The binder covers a helical surface of a ferredoxin from Gammaproteobacteria, where aliphatic side chains and a tyrosine lie among charged residues. All structures and binding outcomes described here are computational estimates, and none has been measured.

Target sequence: MTHHSAEHRSPEMNECIDNCTRCHAICLETISYCLSKGGKHAEPSHIALMSVCADICATSADAMLRGAEVHQYTCGACAEVCRKCADHCASMGEDAEMQRCADICRRCADTCARMAA

Starting minibinder sequence: GIDDAFAYYQALIAIALLEKKFKEAKKLLFELMEIVKKEIENASKNIKKAFDNAYKQFKEYDKNFNEKDEDIDKMINILYYLFQMKKIIQLIQQ

Folding the sequences together gives this model.
């Protein structure tokens, strides 16, 4: 019987799980920040983008933690969404909270892309 | 169960989106929405309203679907409604 613990997963997959978990959390925190800030930050399309990013990250982490082979496809979608989210957050000017979100989304996109290959 | 159905459709939709088969992805999502509609038949008024709102918004999105939109934006929009269905499913299981 194969064990699906951190010790039996590759270091690369464990890094991807960690990035997805952190990206999920940071996207949720960033949504709250953006809603309280208002204006361009609270634009429905921006909130929807971060919401989808948070959800696909959680889905990808769950798939990898369960050892589900479907992770290949969810990580593929996750990589593309996270890259878009990172680019959008970075485009919103000098804002430490937006840069924090952009940074983790980009790291998550990179590790998810490798898991999808 | 409804969790198994969601997992099945989630996988099929993800595959379709990665293959840029957006018409197929939308068709699969409508199929999932019909399954969710049956599951919430006896749910609270608020859950039914949340479903009806999401369903109407997705129908409007589908009606106005622009093939020239960026593939990533089409993927994000379809995933948005997929995850709205996941949230409704989670609410009926509390």
């Amino acid at each position: 019987m194969t064990h699906h613990s951190a010790e039996h997963r590759s270091p690369e997959m464990n890094e991807c799980i960690d990035n997805c978990t952190r990206c999920h959390a940071i996207c949720l925190e960033t949504i709250s920040y953006c809603l309280s800030k208002g204006g361009k930050h609270a634009e429905p399309s921006h909130i929807a983008l971060m919401s989808v990013c948070a959800d696909i990250c959680a889905t990808s982490a769950d798939a990898m933690l369960r050892g589900a082979e479907v992770h290949q496809y969810t990580c593929g979608a996750c990589a593309e969404v996270c890259r878009k989210c990172a680019d959008h957050c970075a485009s919103m000017g000098e804002d430490a909270e937006m840069q924090r979100c952009a940074d983790i989304c980009r790291r998550c996109a990179d590790t998810c892309a490798r898991m999808a290959a | 169960g409804i969790d198994d159905a969601f997992a099945y459709y989630q996988a099929l939709i993800a595959i379709a989106l990665l293959e840029k088969k957006f018409k197929e992805a939308k068709k699969l999502l409508f199929e999932l929405m019909e399954i969710v509609k049956k599951e919430i038949e006896n749910a609270s008024k608020n859950i039914k309203k949340a479903f009806d709102n999401a369903y109407k918004q997705f129908k409007e999105y589908d009606k106005n679907f622009n093939e020239k939109d960026e593939d990533i934006d089409k993927m994000i929009n379809i995933l948005y409604y997929l995850f709205q269905m996941k949230k409704i499913i989670q609410l009926i299981q509390q």

Helix 4 of this 94-residue binder lies against the target's A48, L49, V52, D55, I56, A77, E80, V81 and K84, while helix 1 meets the target's Y73 and G76. Each step makes substitutions in the reference, the best binder so far, which is initially the starting design.

## Step 1

A14K + E70D + I76V is predicted to be severely damaging. In the reference, binder A14 rests on target Y73, binder E70 grazes target K84, and binder I76 sits among target L49, V52, V81 and K84. The variant has no reliable pose. Valine may underfill that largely nonpolar site, or lysine may crowd the tyrosine, but the effects cannot be separated.

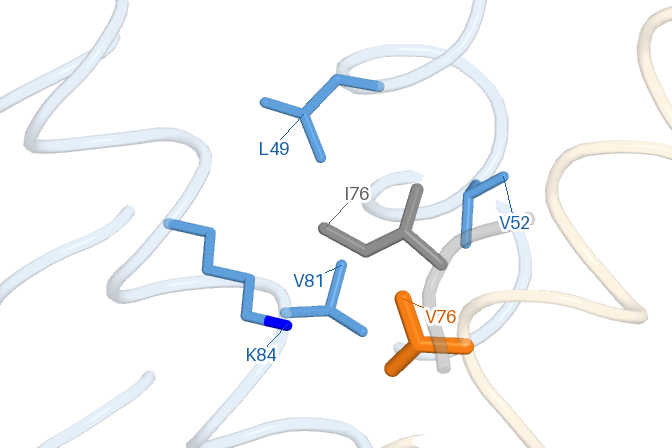
I76V beside target L49, V52, V81 and K84, with the old side chain gray, the new one orange and target residues blue. Dashes in these pictures mark polar contacts in a single prediction; the text follows the consensus of the predictions, so the two can differ.

## Step 2

F83H comes out far behind in the prediction. The binder's phenylalanine lies against target D55 and I56, whereas histidine keeps no consistent contact and the binder adopts a different pose. The smaller, more polar ring probably cannot replace the hydrophobic packing on I56.

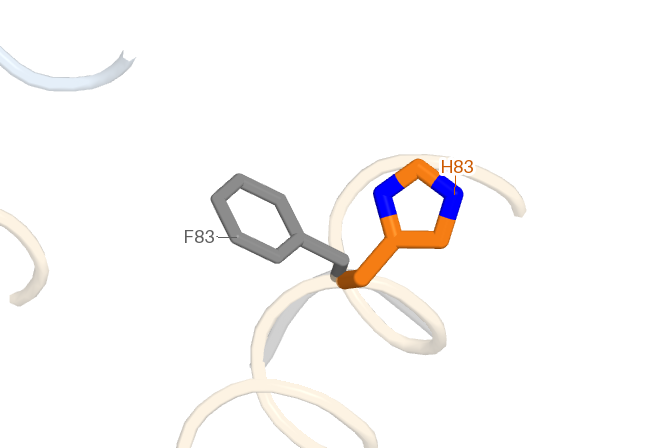
F83H, with the old binder laid onto the new pose and no target residue close enough to draw.

## Step 3

The predicted effect of A14M + I72E + L79V is strongly negative. These binder positions originally meet target Y73, E80 and K84, and V52, respectively, and the variant cannot be placed with confidence. Glutamate could be repelled by target E80, and valine may fall short of V52, though neither is tested alone.

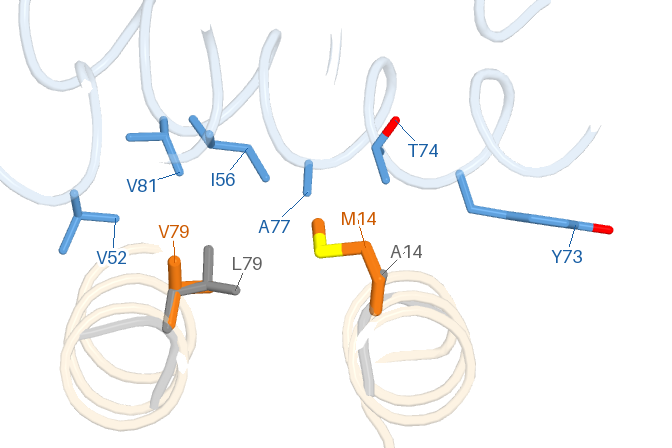
A14M and L79V on the earlier pose, near target V52, I56, Y73, T74, A77 and V81.

## Step 4

E70I + L79F + F83M is predicted to destabilize the complex greatly. Besides removing a loop charge near target K84, it reshapes the binder side chains covering target V52, D55 and I56, and no dependable pose remains. All the new residues are hydrophobic, which suggests that nonpolar character alone is insufficient.

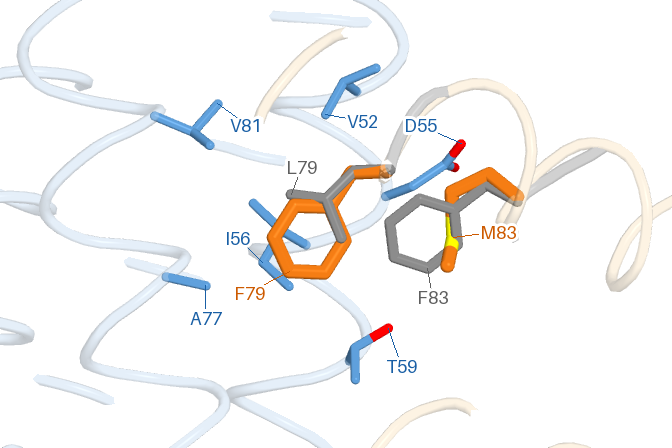
F83M and L79F on the earlier pose, near target V52, D55, I56, T59, A77 and V81.

## Step 5

With L18M + E70N + F83L, the design is expected to be a much weaker binder. In the reference, L18 lies over target G76, E70 brushes target K84, and F83 covers target D55 and I56. The variant's placement is uncertain. Loss of the aromatic ring is a plausible cause, given step 2, but the other substitutions may contribute.

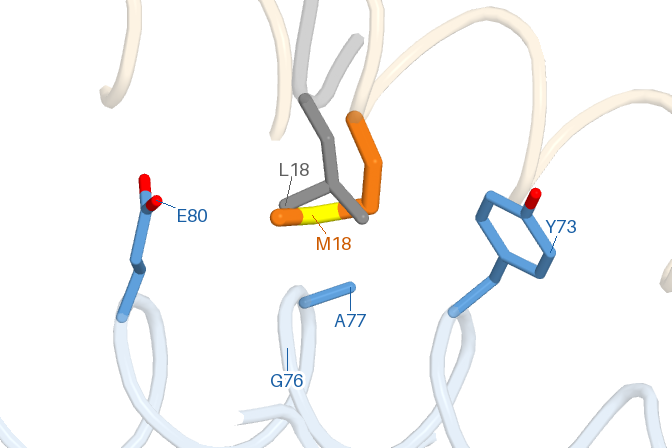
L18M beside target Y73, G76, A77 and E80.

## Step 6

A14V + L18I + M75L falls far behind in the prediction. The original binder residues touch target Y73, G76, and A77 and E80, respectively, and the variant yields no trustworthy pose. Valine and isoleucine branch next to the backbone, and leucine is less flexible than methionine, so these conservative changes may together spoil a close fit.

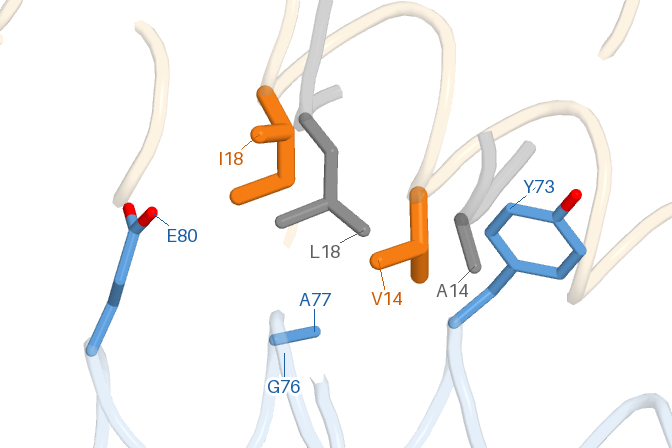
L18I and A14V on the earlier pose, near target Y73, G76, A77 and E80.

## Step 7

Q10S + I76Y + F83W is predicted to be highly damaging. Binder Q10 only skims target T59, but I76 and F83 are central to the helix 4 interface. Larger rings may not fit against target L49, V52, I56 and V81, although without a reliable pose this remains an inference.

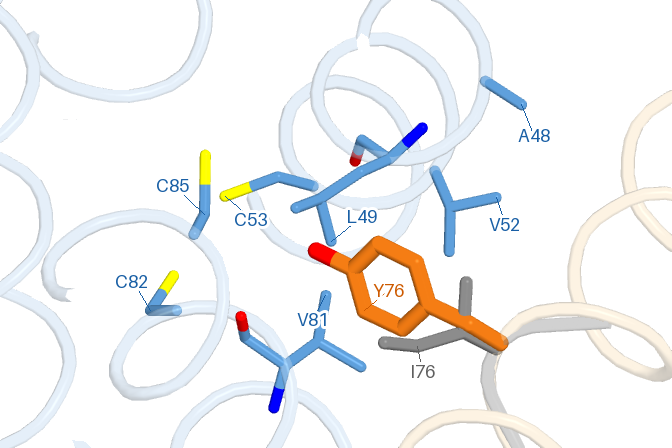
I76Y on the earlier pose, near target A48, L49, V52, C53, V81, C82 and C85.

## Step 8

For I15G, the predicted effect is large and negative. The binder's isoleucine leans on target Y73, and with glycine no convincing pose is found. Glycine offers no side chain to the ring and also favors helices poorly, so both packing and helix 1 stability may suffer.

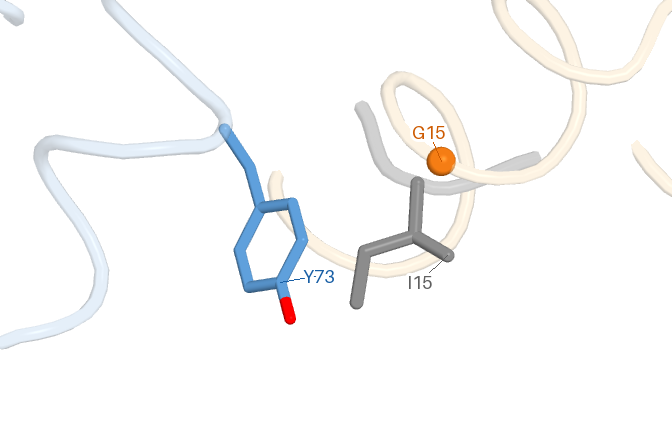
I15G on the earlier pose, beside target Y73.

## Step 9

A7W is predicted to be advantageous. The binder's alanine in helix 1 makes no lasting target contact, whereas tryptophan spreads across target T59, D62, A63 and V70. Its broad ring probably buries surface that alanine cannot reach. Nearby, binder Q10 gains a hydrogen bond to target T74, and binder A11 settles on target V70. This variant becomes the reference.

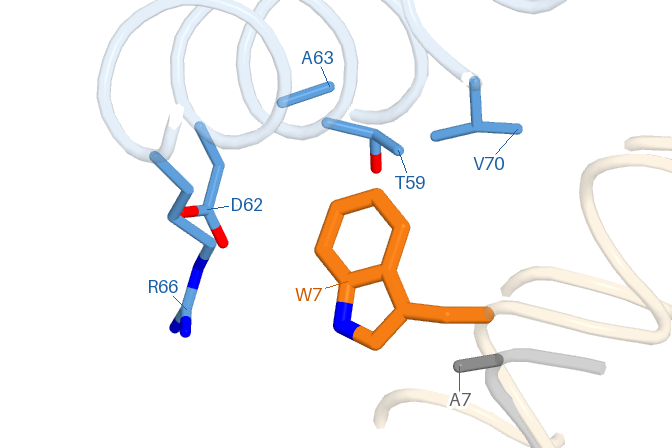
A7W beside target T59, D62, A63, R66 and V70.

## Step 10

D3E + A11E + I40V is predicted to be tolerated, with no clear gain. Binder E3 just reaches target R66, which D3 does not contact. Binder E11 rests on target V70 as alanine does, perhaps through its methylene groups, and position 40 in helix 2 stays off the interface. These substitutions are not retained.

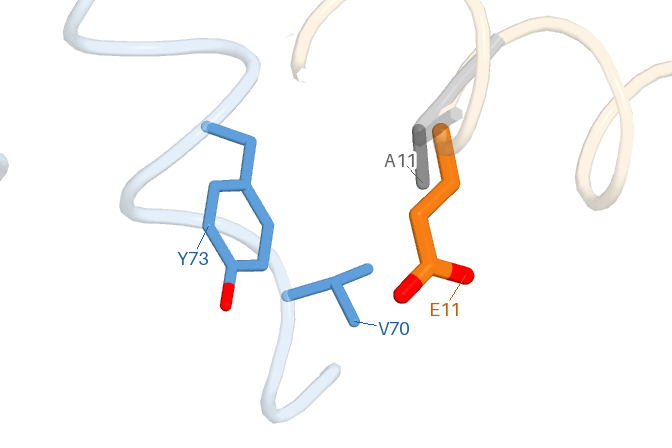
A11E beside target V70 and Y73.

## Step 11

Y55K comes out about level in the prediction. Neither residue at this position in binder helix 3 has a persistent target contact, which probably explains why the added charge matters little. The reference is unchanged.

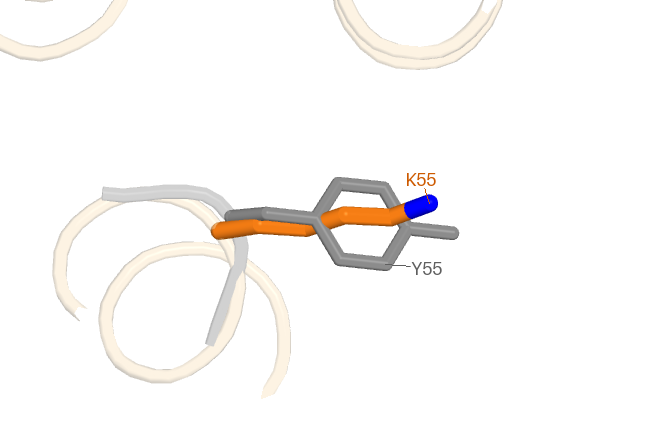
Y55K, with no target residue close enough to draw.

## Step 12

I15V + K86L + K87N is predicted to destabilize the complex severely. In the reference, binder I15 meets target Y73, K86 hydrogen-bonds to target T59, and K87 forms a salt bridge with target D55. The variant has no dependable pose. Valine has less reach, leucine cannot make the hydrogen bond and asparagine lacks the charge, so any of them could contribute.

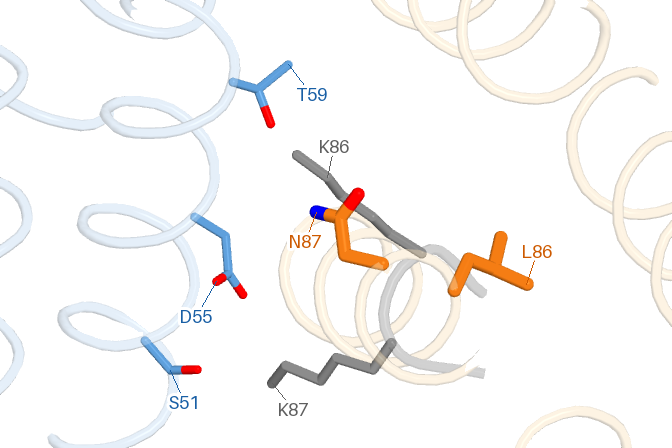
K87N and K86L on the earlier pose, near target S51, D55 and T59.

## Step 13

D3E + Q10L + E70D comes out ahead in the prediction. Binder L10 trades glutamine's hydrogen bond to target T74 for packing against that residue, whose methyl group may suit leucine. In the binder loop, D70 forms a salt bridge with target K84, where E70 has no stable contact in the reference. Binder E3 again only grazes target R66. No substitution is isolated, and all three are carried into the new reference.

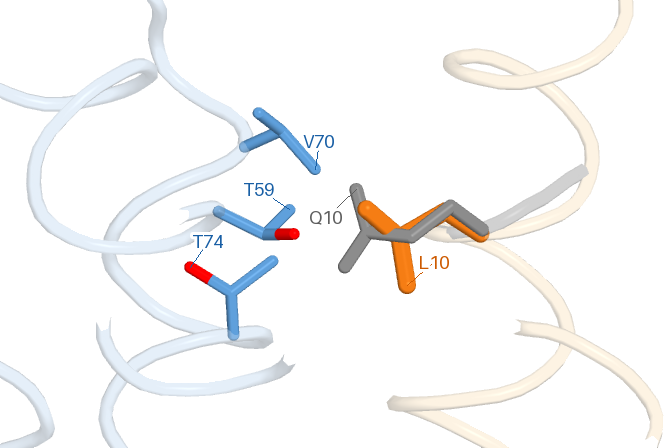
Q10L beside target T59, V70 and T74.

## Step 14

The predicted effect of A5V is neutral. Although it lies in binder helix 1, this position engages the target with neither side chain, so the extra bulk apparently has nothing to cover. Alanine is kept.

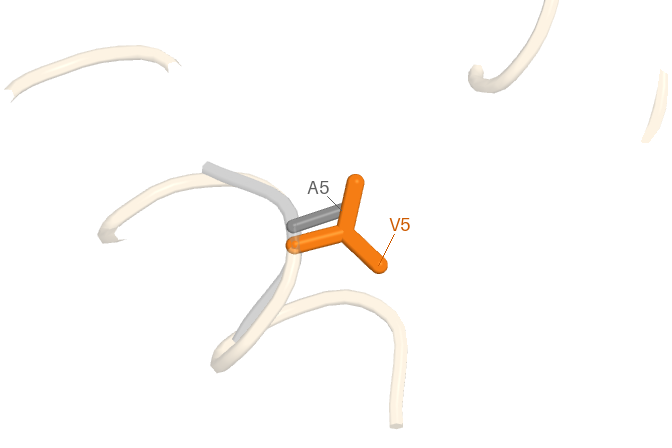
A5V, with no target residue close enough to draw.

## Step 15

L10F is expected to give a weaker binder. The binder's leucine touches target T74, while phenylalanine also reaches target I56 and T59. The added contacts do not explain the decline, though the rigid ring may fit awkwardly. Leucine stays.

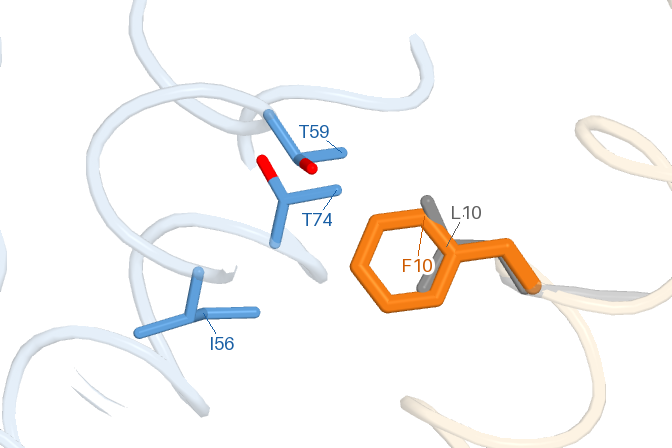
L10F beside target I56, T59 and T74.

## Step 16

F83Y is predicted to be tolerated, with little net change. Tyrosine preserves the binder's packing on target D55, I56 and T59 and adds a hydrogen bond to T59. Meanwhile, binder K86 exchanges its hydrogen bond to T59 for packing, and binder K87 loses its salt bridge with target D55. The gains and losses may cancel, and phenylalanine is retained.

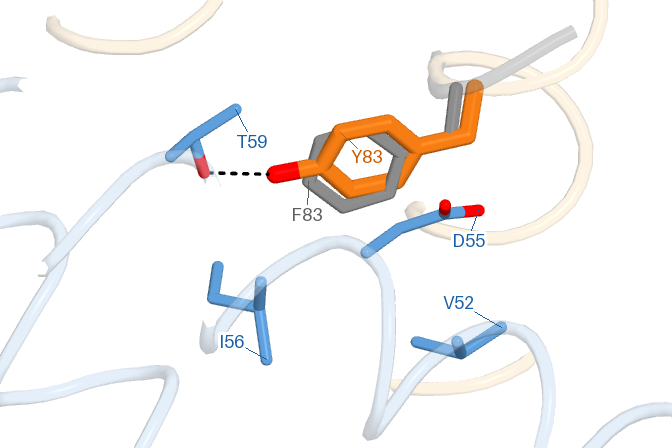
F83Y beside target V52, D55, I56 and T59.

## Final design and target preferences

The best design is the step 13 variant, carrying D3E + A7W + Q10L + E70D. It comes out far ahead of the starting design in the prediction, and its interface is modelled with confidence.

Final sequence: GIEDAFWYYLALIAIALLEKKFKEAKKLLFELMEIVKKEIENASKNIKKAFDNAYKQFKEYDKNFNEKDDDIDKMINILYYLFQMKKIIQLIQQ

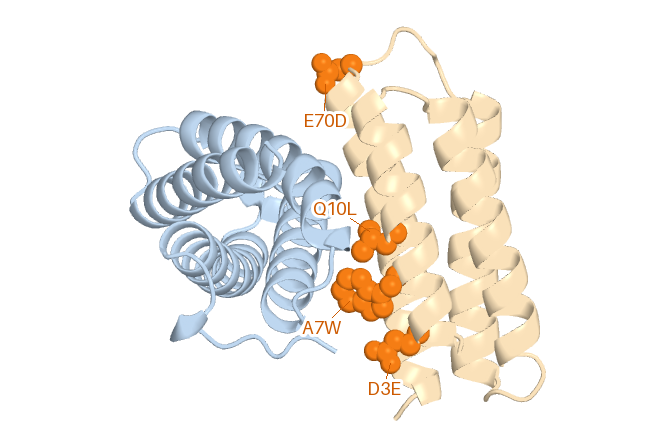
The final complex, with the target pale blue, the binder pale orange and side chains that differ from the start as orange spheres.

In binder helix 1, the predictions favor tryptophan at position 7 to cover target T59, D62, A63 and V70, leucine over phenylalanine at position 10 against target T74, and isoleucine over glycine at position 15 against target Y73. In helix 4, they favor phenylalanine or tyrosine at position 83, over target D55, I56 and T59, and disfavor histidine.

Binder A14, L18, I72, M75, I76 and L79 complete the nonpolar face and appear best preserved, although they are only altered in combinations. Binder Y80, never varied, covers target A48 and V52. The favored design also pairs binder D70 and D73 with target K84, binder K87 with target D55, and binder K86 with target T59. Substitutions away from the interface offer little predicted benefit, while reshaping several established packing residues at once is best avoided.